Q: The target is an ASCH domain-containing protein from Bacteria, and the binder is a minibinder of 83 residues.
Target sequence: MSVAVQPPLHKANVGSSSLKKYVLTLSKNFMSTHPKAGQPTNFFIKVQQGEKIHTIRGNYELWQKRISEINNGKAVLCIREWSGKPYRSAQTELMQLNKVGLQKIEWTPLGWFIDGVESDVRTKKLARNDGLSLEDFAAWFKGGIVMEDKYNMEPMAIIHFTDFRY
Starting binder sequence: DDDDDDDNEKEEKLIIKLFKYPGSIKLKGDKVEFKTKDGIYIFTLEQLKEARGSDIFEDYKIQFYIQLIYEAMLDMQEEKKKQ

Backbone model:
């Protein structure tokens, strides 16, 4: 229904007519710290095809707050793609989500912990669901997260685009 | 013909790439060889399980690769059970 064309544009006092937007940007190319730097990730297509069903981001506390607002109807998650460097490339919006899953994930020398509980999940399954081969996932994880002791201990957010949960 | 070892060769190359340590890593059946400048270390699955979180390996980067190798050997063990 094309109600959006109707003058909600004129409505004075539509205080909650627009929701806050949180942007989740998918990298089009592997980052400079990755062995495949500059090569395409194909994340956008992989999300569209249901191959990439989540993303893993640092700063769990930040995403917990954002996702709480999304799931309470106060915000939407906009999944977008930069074709290159931020602020210097086109951005295409793939979708908006008003329901998003969240799980806490931590890596330790004893393995993966999900939501504070030791998990037997294989890293290759995490990688596949994140739209990466095991090799590419490990290099991404190592280059940004595992290379520093404090990063190894920092909780991360699994941001689920589907109903799948670990 | 020419390709029965291709999957094993790819897995060995993957492990080597993931473990950019100055040595090399080779997967040989139920064991893994970790070749360094100081010698050759051979781990069984149980030894890899014991190495996870061990004080011996204080570098978390090395601990991460031990985890990946352990998982690879678990997958190989599970494949054998299916036969």
């Amino acid at each position: 229904m094309s109600v959006a064309v109707q003058p909600p544009l004129h409505k004075a006092n539509v205080g909650s007519s627009s929701l806050k937007k949180y942007v989740l940007t998918l990298s089009k190319n592997f980052m400079s710290t990755h062995p495949k730097a500059g090569q395409p990730t194909n994340f956008f297509i992989k999300v569209q095809q249901g191959e990439k069903i989540h993303t893993i981001r640092g700063n769990y506390e930040l995403w917990q707050k954002r996702i709480s607002e999304i799931n309470n109807g106060k915000a939407v998650l906009c999944i977008r793609e930069w074709s290159g460097k931020p602020y210097r490339s086109a951005q295409t919006e793939l979708m908006q989500l008003n329901k998003v899953g969240l799980q806490k994930i931590e890596w330790t020398p004893l393995g993966w912990f999900i939501d504070g509980v030791e998990s037997d999940v294989r890293t290759k399954k995490l990688a596949r669901n994140d739209g990466l081969s095991l090799e590419d996932f490990a290099a991404w994880f190592k280059g940004g997260i595992v290379m520093e002791d404090k990063y190894n201990m920092e909780p991360m957010a699994i941001i689920h685009f589907t109903d799948f949960r670990y | 013909d020419d390709d029965d070892d291709d999957d094993n060769e790819k897995e060995e190359k993957l492990i080597i790439k993931l473990f950019k340590y100055p040595g090399s890593i080779k997967l040989k059946g139920d064991k893994v060889e970790f070749k360094t400048k100081d010698g050759i270390y051979i781990f069984t699955l149980e030894q890899l399980k014991e190495a996870r979180g061990s004080d011996i390996f204080e570098d978390y980067k090395i601990q991460f690769y031990i985890q990946l190798i352990y998982e690879a050997m678990l997958d190989m063990q599970e494949e054998k059970k299916k036969q």
The structures and binding effects discussed here are all inferred by computation, not observed in experiments. The first substitution is Phe64Met, on the binder's helix 3. What does it do?

A: Predicted affinity decreases. In the starting design, Phe64 lies against the target's Trp107, on a strand, and Ala138 and Phe141, on helices. With Met64 the model gives no placement reliable enough to read contacts from. Methionine is also nonpolar but lacks an aromatic ring, which may be what this pocket misses. Phe64 stays.

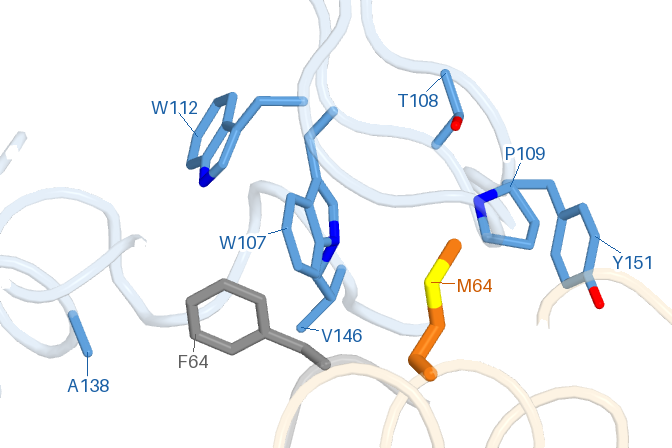
Close-up of Phe64Met, with the old side chain in gray, the new one in orange and target residues including Trp107, Trp112 and Ala138 in blue. These views use one predicted model apiece and draw its polar contacts as dashes; a bond that most other predictions lack is treated as absent in the text.

Q: Next is Leu14Asp, on helix 1, which swaps a greasy side chain for a charged one. How does it fare?

A: Predicted affinity is essentially unchanged. Neither Leu14 nor Asp14 holds a steady contact with the target, which probably explains the small effect. Elsewhere, the binder's Tyr60 gains a hydrogen bond to the backbone of the target's Lys150 and rests against that residue, with no visible benefit overall. The starting design remains the best design so far.

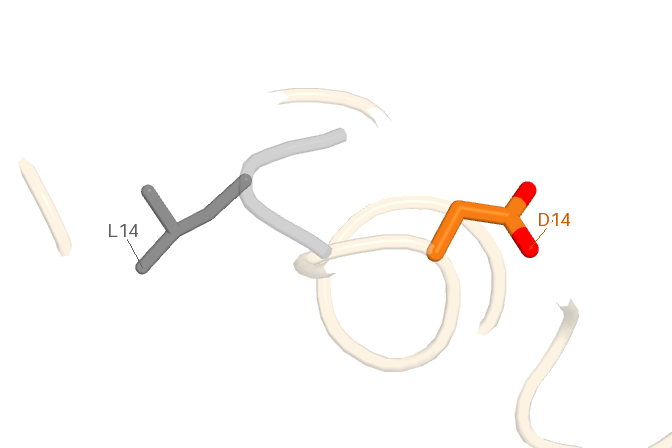
Close-up of Leu14Asp, with the old binder laid onto the new pose and no target residue near enough to be drawn.

Q: Glu71Arg reverses a charge on helix 3. What is the prediction?

A: The variant is expected to be a much weaker binder. Glu71 touches the target's Arg122 and Thr123, and hydrogen-bonds to both the side chain and the backbone of Thr123. No dependable pose shows what Arg71 does instead. A likely reason for the loss is charge: arginine gives up the acidic group and brings a positive one close to Arg122 and Lys124. Glu71 is kept.

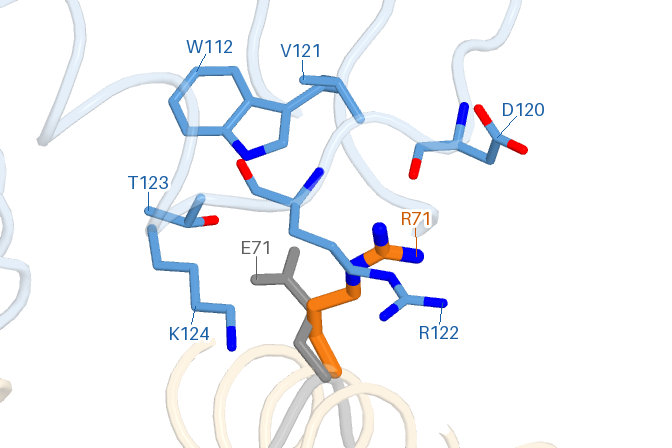
Close-up of Glu71Arg, with the variant laid onto the earlier design's pose and target residues including Arg122, Thr123 and Lys124 drawn.

Q: Glu71Ala tests the same position without adding a positive charge. Does that change the picture?

A: No, it too is predicted to bind much worse. Alanine cannot make the side-chain hydrogen bonds that Glu71 makes to Thr123, and again the model offers no trustworthy pose. Since a small neutral residue and a large positive one both fail, the shared loss of the acidic group is the simplest inference. Glu71 remains.

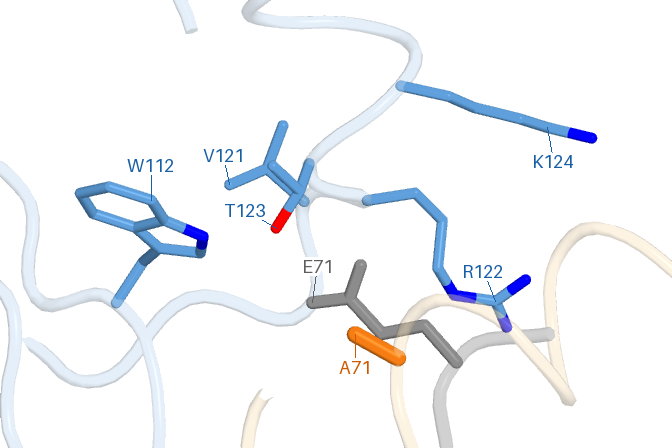
Close-up of Glu71Ala, with the variant laid onto the earlier design's pose and target residues including Arg122, Thr123 and Lys124 drawn.

Q: Lys61Glu places an acid on helix 3, facing the target's Lys142. What follows?

A: Predicted affinity barely moves. Lys61 rests against Lys142, a residue on a target helix. Glu61 keeps that contact and adds a salt bridge, as opposite charges allow. However, Tyr65 of the binder no longer lies against Lys142, while Tyr60 picks up contact with Lys150. The new salt bridge may simply be offset by such changes. Lys61 stays in the best design so far.

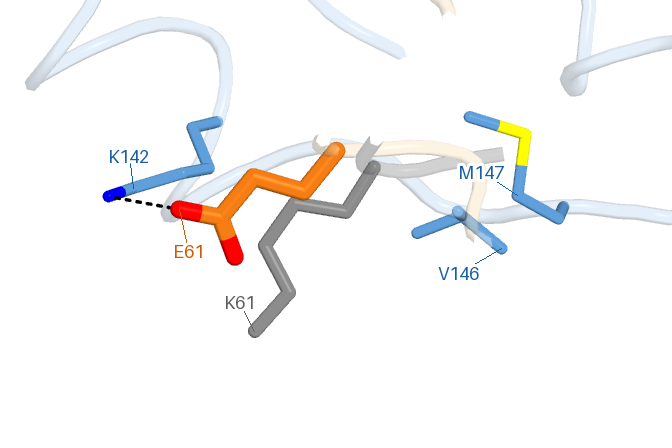
Close-up of Lys61Glu, with the target's Lys142, Val146 and Met147 drawn.

Q: What about Tyr65Leu, one turn further along helix 3?

A: This one is predicted to bind far better. That is surprising from the local contacts: Tyr65 hydrogen-bonds to Lys142 and lies against it, while Leu65 has no steady contact with the target. The gains appear on helix 1, where Ile15 meets Leu134, Leu18 meets Ala139 and Phe19 meets Lys142. Tyr60 loses its contact with Trp107. The helix 1 contacts may contribute, but they do not fully account for so large an effect. Leu65 is carried forward.

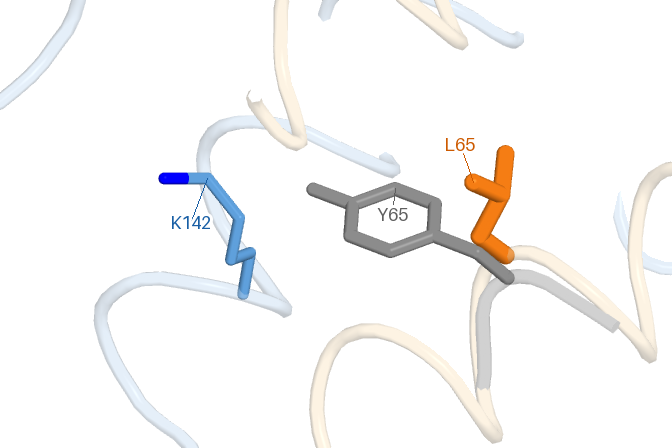
Close-up of Tyr65Leu, with the target's Lys142 drawn.

Q: With Leu65 in place, Phe64Trp offers a larger aromatic ring. Is it accepted?

A: The variant is expected to be a much weaker binder. Phe64 now touches Trp107, Trp112, Ala138 and Phe141. Trp64 keeps the first three but exchanges Phe141 for Met147, and Lys61 loses its contact with Lys142. Tryptophan keeps the aromatic character, so its extra bulk is the likelier problem. Phe64 is retained.

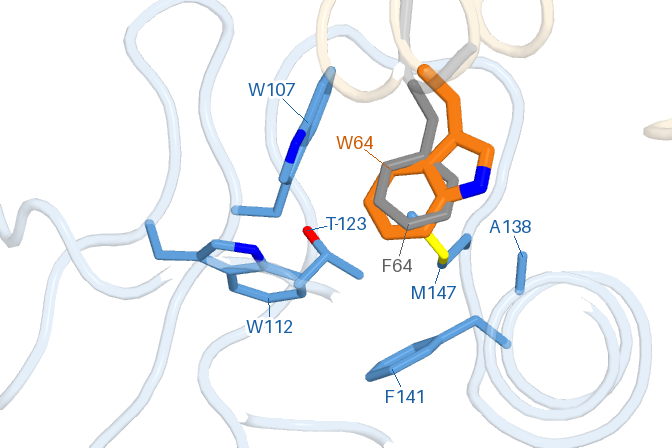
Close-up of Phe64Trp in the Leu65 design, with target residues including Trp107, Trp112, Phe141 and Met147 drawn.

Q: Lys61Gln removes the charge at position 61 but keeps a polar side chain. What happens?

A: Predicted affinity increases. Lys61 only rests against Lys142; Gln61 keeps that contact, hydrogen-bonds to the Lys142 backbone and also reaches Ile145 on the same side of the target. The added hydrogen bond and contact plausibly explain the gain. Gln61 joins Leu65 in the best design so far.

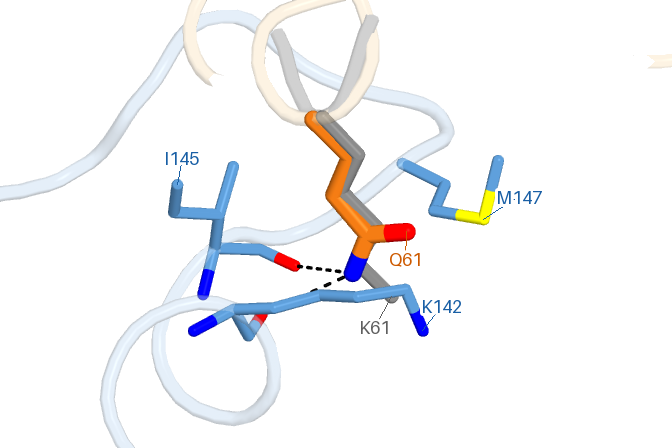
Close-up of Lys61Gln, with the target's Lys142, Ile145 and Met147 drawn.

Q: Arg52Ile moves to a binder loop. How does a nonpolar residue do there?

A: It is predicted to bind worse. Arg52 lies against Leu110, on a target loop, and hydrogen-bonds to its backbone. Ile52 merely grazes Pro109 and Leu110, and its hydrocarbon side chain cannot form that hydrogen bond. Tyr60 gains contacts with Trp107 and Ile145, and Gln67 gains a hydrogen bond to Trp107, but these do not appear to compensate. Arg52 stays.

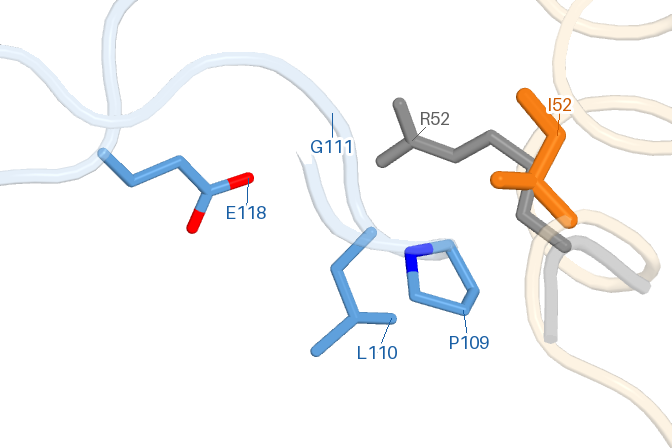
Close-up of Arg52Ile, with the target's Pro109, Leu110, Gly111 and Glu118 drawn.

Q: Phe64Trp comes up again, now with both Leu65 and Gln61 present. Does the new background matter?

A: Not to the outcome: predicted affinity again decreases sharply. Trp64 actually touches more of the target than Phe64 does, adding Thr123 and Lys142 and a hydrogen bond to the Ala138 backbone. Yet the whole pose shifts, Ile15 leaves Glu135, and Gln61 loses its hydrogen bond to the Lys142 backbone. One inference is that the larger ring fits only by disturbing its surroundings. Phe64 is kept.

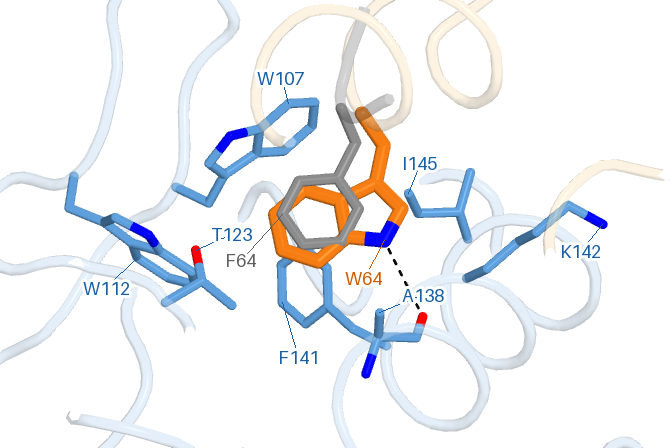
Close-up of Phe64Trp in the design with Leu65 and Gln61, with target residues including Trp107, Ala138, Phe141 and Ile145 drawn.

Q: Tyr60Pro puts a proline into helix 3. What is predicted?

A: There is no appreciable change in predicted affinity. Tyr60 lies against Pro109, and Pro60 makes only slight contact with Trp107, Ile145 and Met147. Proline often disturbs helices, so a penalty might be expected, but none shows here. Tyr60's contact apparently contributes little in this design. Tyr60 remains in the best design so far.

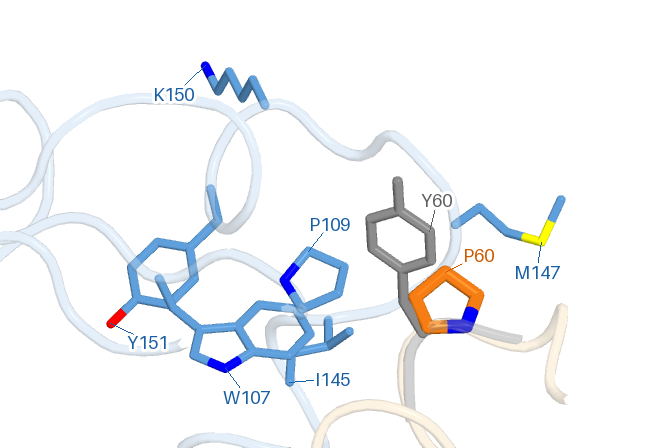
Close-up of Tyr60Pro, with target residues including Trp107, Pro109, Ile145 and Met147 drawn.

Q: Asp75Gly strips the side chain from another acidic position on helix 3. What is its effect?

A: Predicted affinity falls steeply. Asp75 forms salt bridges with Arg122, on a target loop, and Lys124, on a helix. Glycine has no side chain to replace them, and the model yields no pose firm enough to describe. Losing the negative charge beside two positive residues is the probable cause. Asp75 is retained.

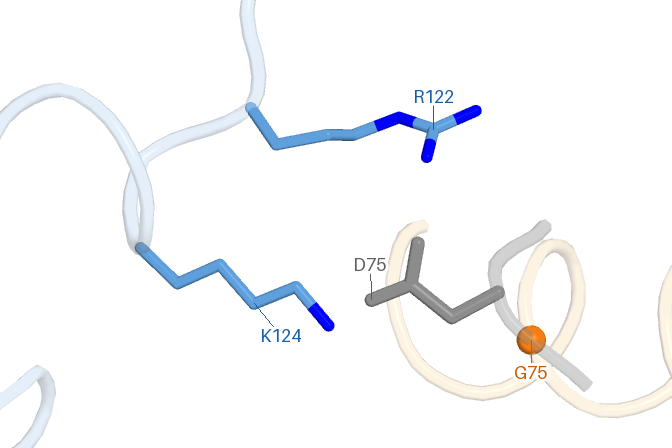
Close-up of Asp75Gly, with the variant laid onto the earlier design's pose and the target's Arg122 and Lys124 drawn.

Q: Leu14Asp returns in the design with Leu65 and Gln61. What now?

A: Once more, the prediction hardly changes. This time Leu14 does touch the target, resting against Glu135 on a helix. Asp14 instead sets a negative charge near that negative residue, and Tyr60 loses contact with Pro109. Like charges should repel, but any cost seems small, perhaps because position 14 matters little. Leu14 stays.

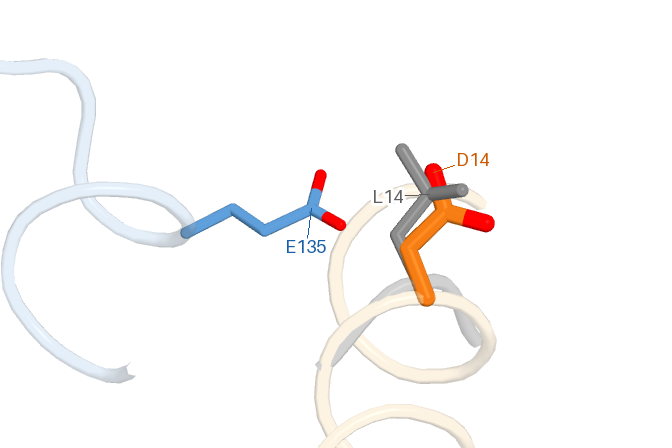
Close-up of Leu14Asp in the design with Leu65 and Gln61, with the target's Glu135 drawn.

Q: Leu68Ile is a subtle swap between two nonpolar side chains of equal size. Does helix 3 notice?

A: Yes: the variant is expected to be a far weaker binder. Leu68 lies against Thr123, whereas Ile68 meets Leu134 instead. On helix 1, Glu11 loses contact with Leu134, and Ile15 loses both Leu134 and Glu135; Tyr60 gains Trp107. The side chains differ only in where they branch, so shape is the likely issue. Leu68 is kept.

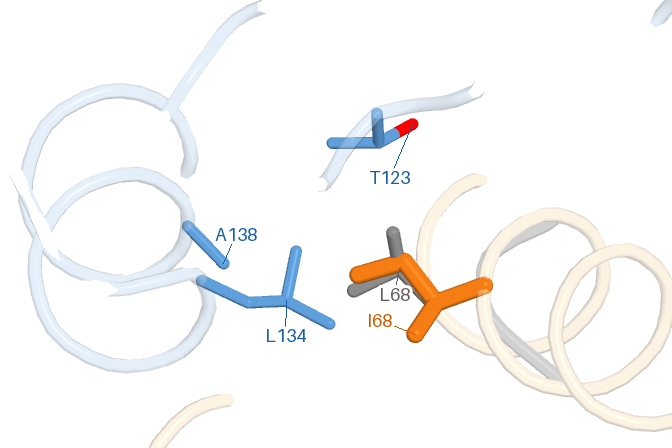
Close-up of Leu68Ile, with the target's Thr123, Leu134 and Ala138 drawn.

Q: Gln61Asn keeps the same amide group on a shorter side chain. Is that enough?

A: Predicted affinity decreases. Asn61 still touches Lys142 but loses the hydrogen bond to its backbone and the contact with Ile145. The shorter reach is a reasonable explanation. Gln67 gains a hydrogen bond to Trp107 and contact with Gly111, without rescuing the prediction. Gln61 remains.

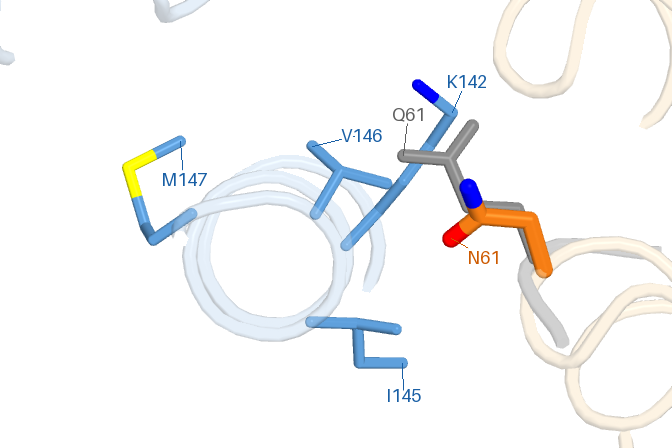
Close-up of Gln61Asn, with the target's Lys142, Ile145, Val146 and Met147 drawn.

Q: Phe19Leu replaces an aromatic residue on helix 1. What does that do?

A: It is predicted to bind much worse. Phe19 lies against Lys142, and Leu19 finds no steady contact. Glu11 also loses Leu134, and Ile15 loses Leu134 and Glu135. New contacts from Tyr60 to Ile145 and Met147, and a backbone-to-backbone hydrogen bond between Gly53 and Pro109, do not make up for this. Leucine's smaller, non-aromatic side chain may leave helix 1 less well seated. Phe19 stays.

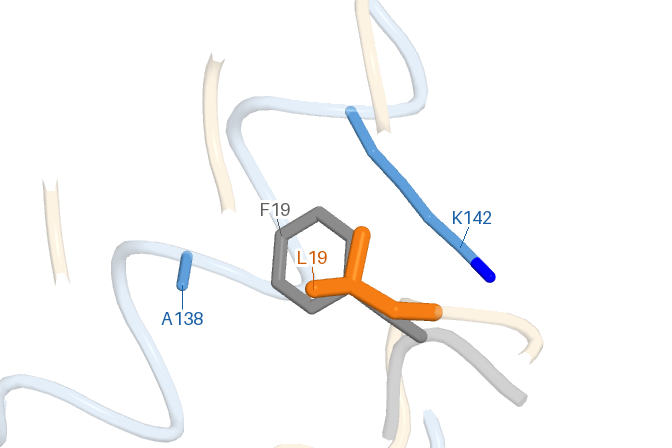
Close-up of Phe19Leu, with the target's Ala138 and Lys142 drawn.

Q: Glu12Ile, also on helix 1, trades a charge for a greasy side chain. What is the prediction?

A: Predicted affinity increases. Neither Glu12 nor Ile12 has a steady contact with the target, so the benefit is not explained at the position itself. Nearby, Asn8 gains a hydrogen bond to Lys124 and Glu11 a salt bridge with it; Gln67 gains a hydrogen bond to Trp107, while Leu14 leaves Glu135. These gains may help, though why Ile12 brings them is unclear. Ile12 is carried forward.

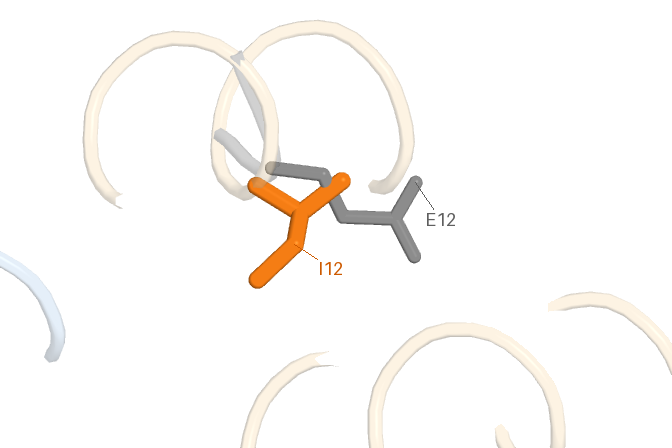
Close-up of Glu12Ile, with no target residue near enough to be drawn.

Q: Which design is the best overall, and what does it contain?

A: It is the one combining Tyr65Leu, Lys61Gln and Glu12Ile, and it is expected to be a far stronger binder than the starting design.
Final binder sequence: DDDDDDDNEKEIKLIIKLFKYPGSIKLKGDKVEFKTKDGIYIFTLEQLKEARGSDIFEDYQIQFLIQLIYEAMLDMQEEKKKQ

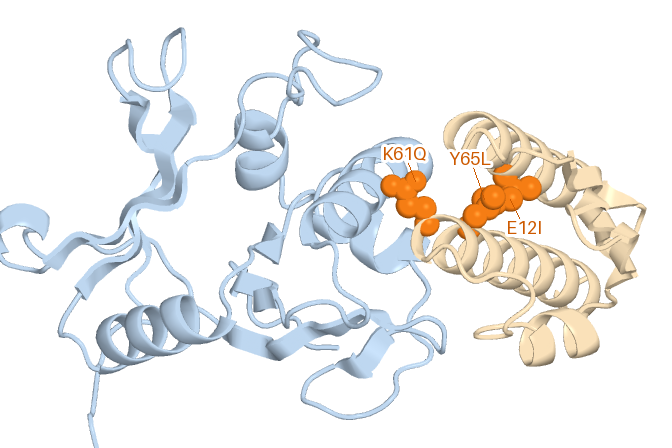
The whole final complex, with the target in pale blue, the binder in pale orange and the side chains that differ from the start as orange spheres.

Q: What, then, does this target want from a binder?

A: The predictions favor a helix 3 that is acidic at one end and carefully fitted in the middle. Near Arg122, Thr123 and Lys124, keep Glu71 and Asp75; every replacement tried there is costly. Against Trp107, Ala138 and Phe141, position 64 favors phenylalanine over both methionine and the bulkier tryptophan. Position 68 favors leucine, even over isoleucine.

Beside Lys142, position 61 favors glutamine, long enough to hydrogen-bond to the backbone; asparagine falls short, and glutamate's salt bridge brings no net gain over lysine. Arg52 suits the Leu110 loop through its hydrogen bond, which isoleucine cannot replace. On helix 1, Phe19 is preferred to leucine.

Positions 14 and 60 tolerate the changes tried. Leu65 and Ile12 help without touching the target steadily, for reasons the contacts leave open. Avoid losing acids near the basic patch, overfilling the Phe64 pocket, or counting contacts as proof of improvement: Trp64 gains several and still fares far worse in the predictions.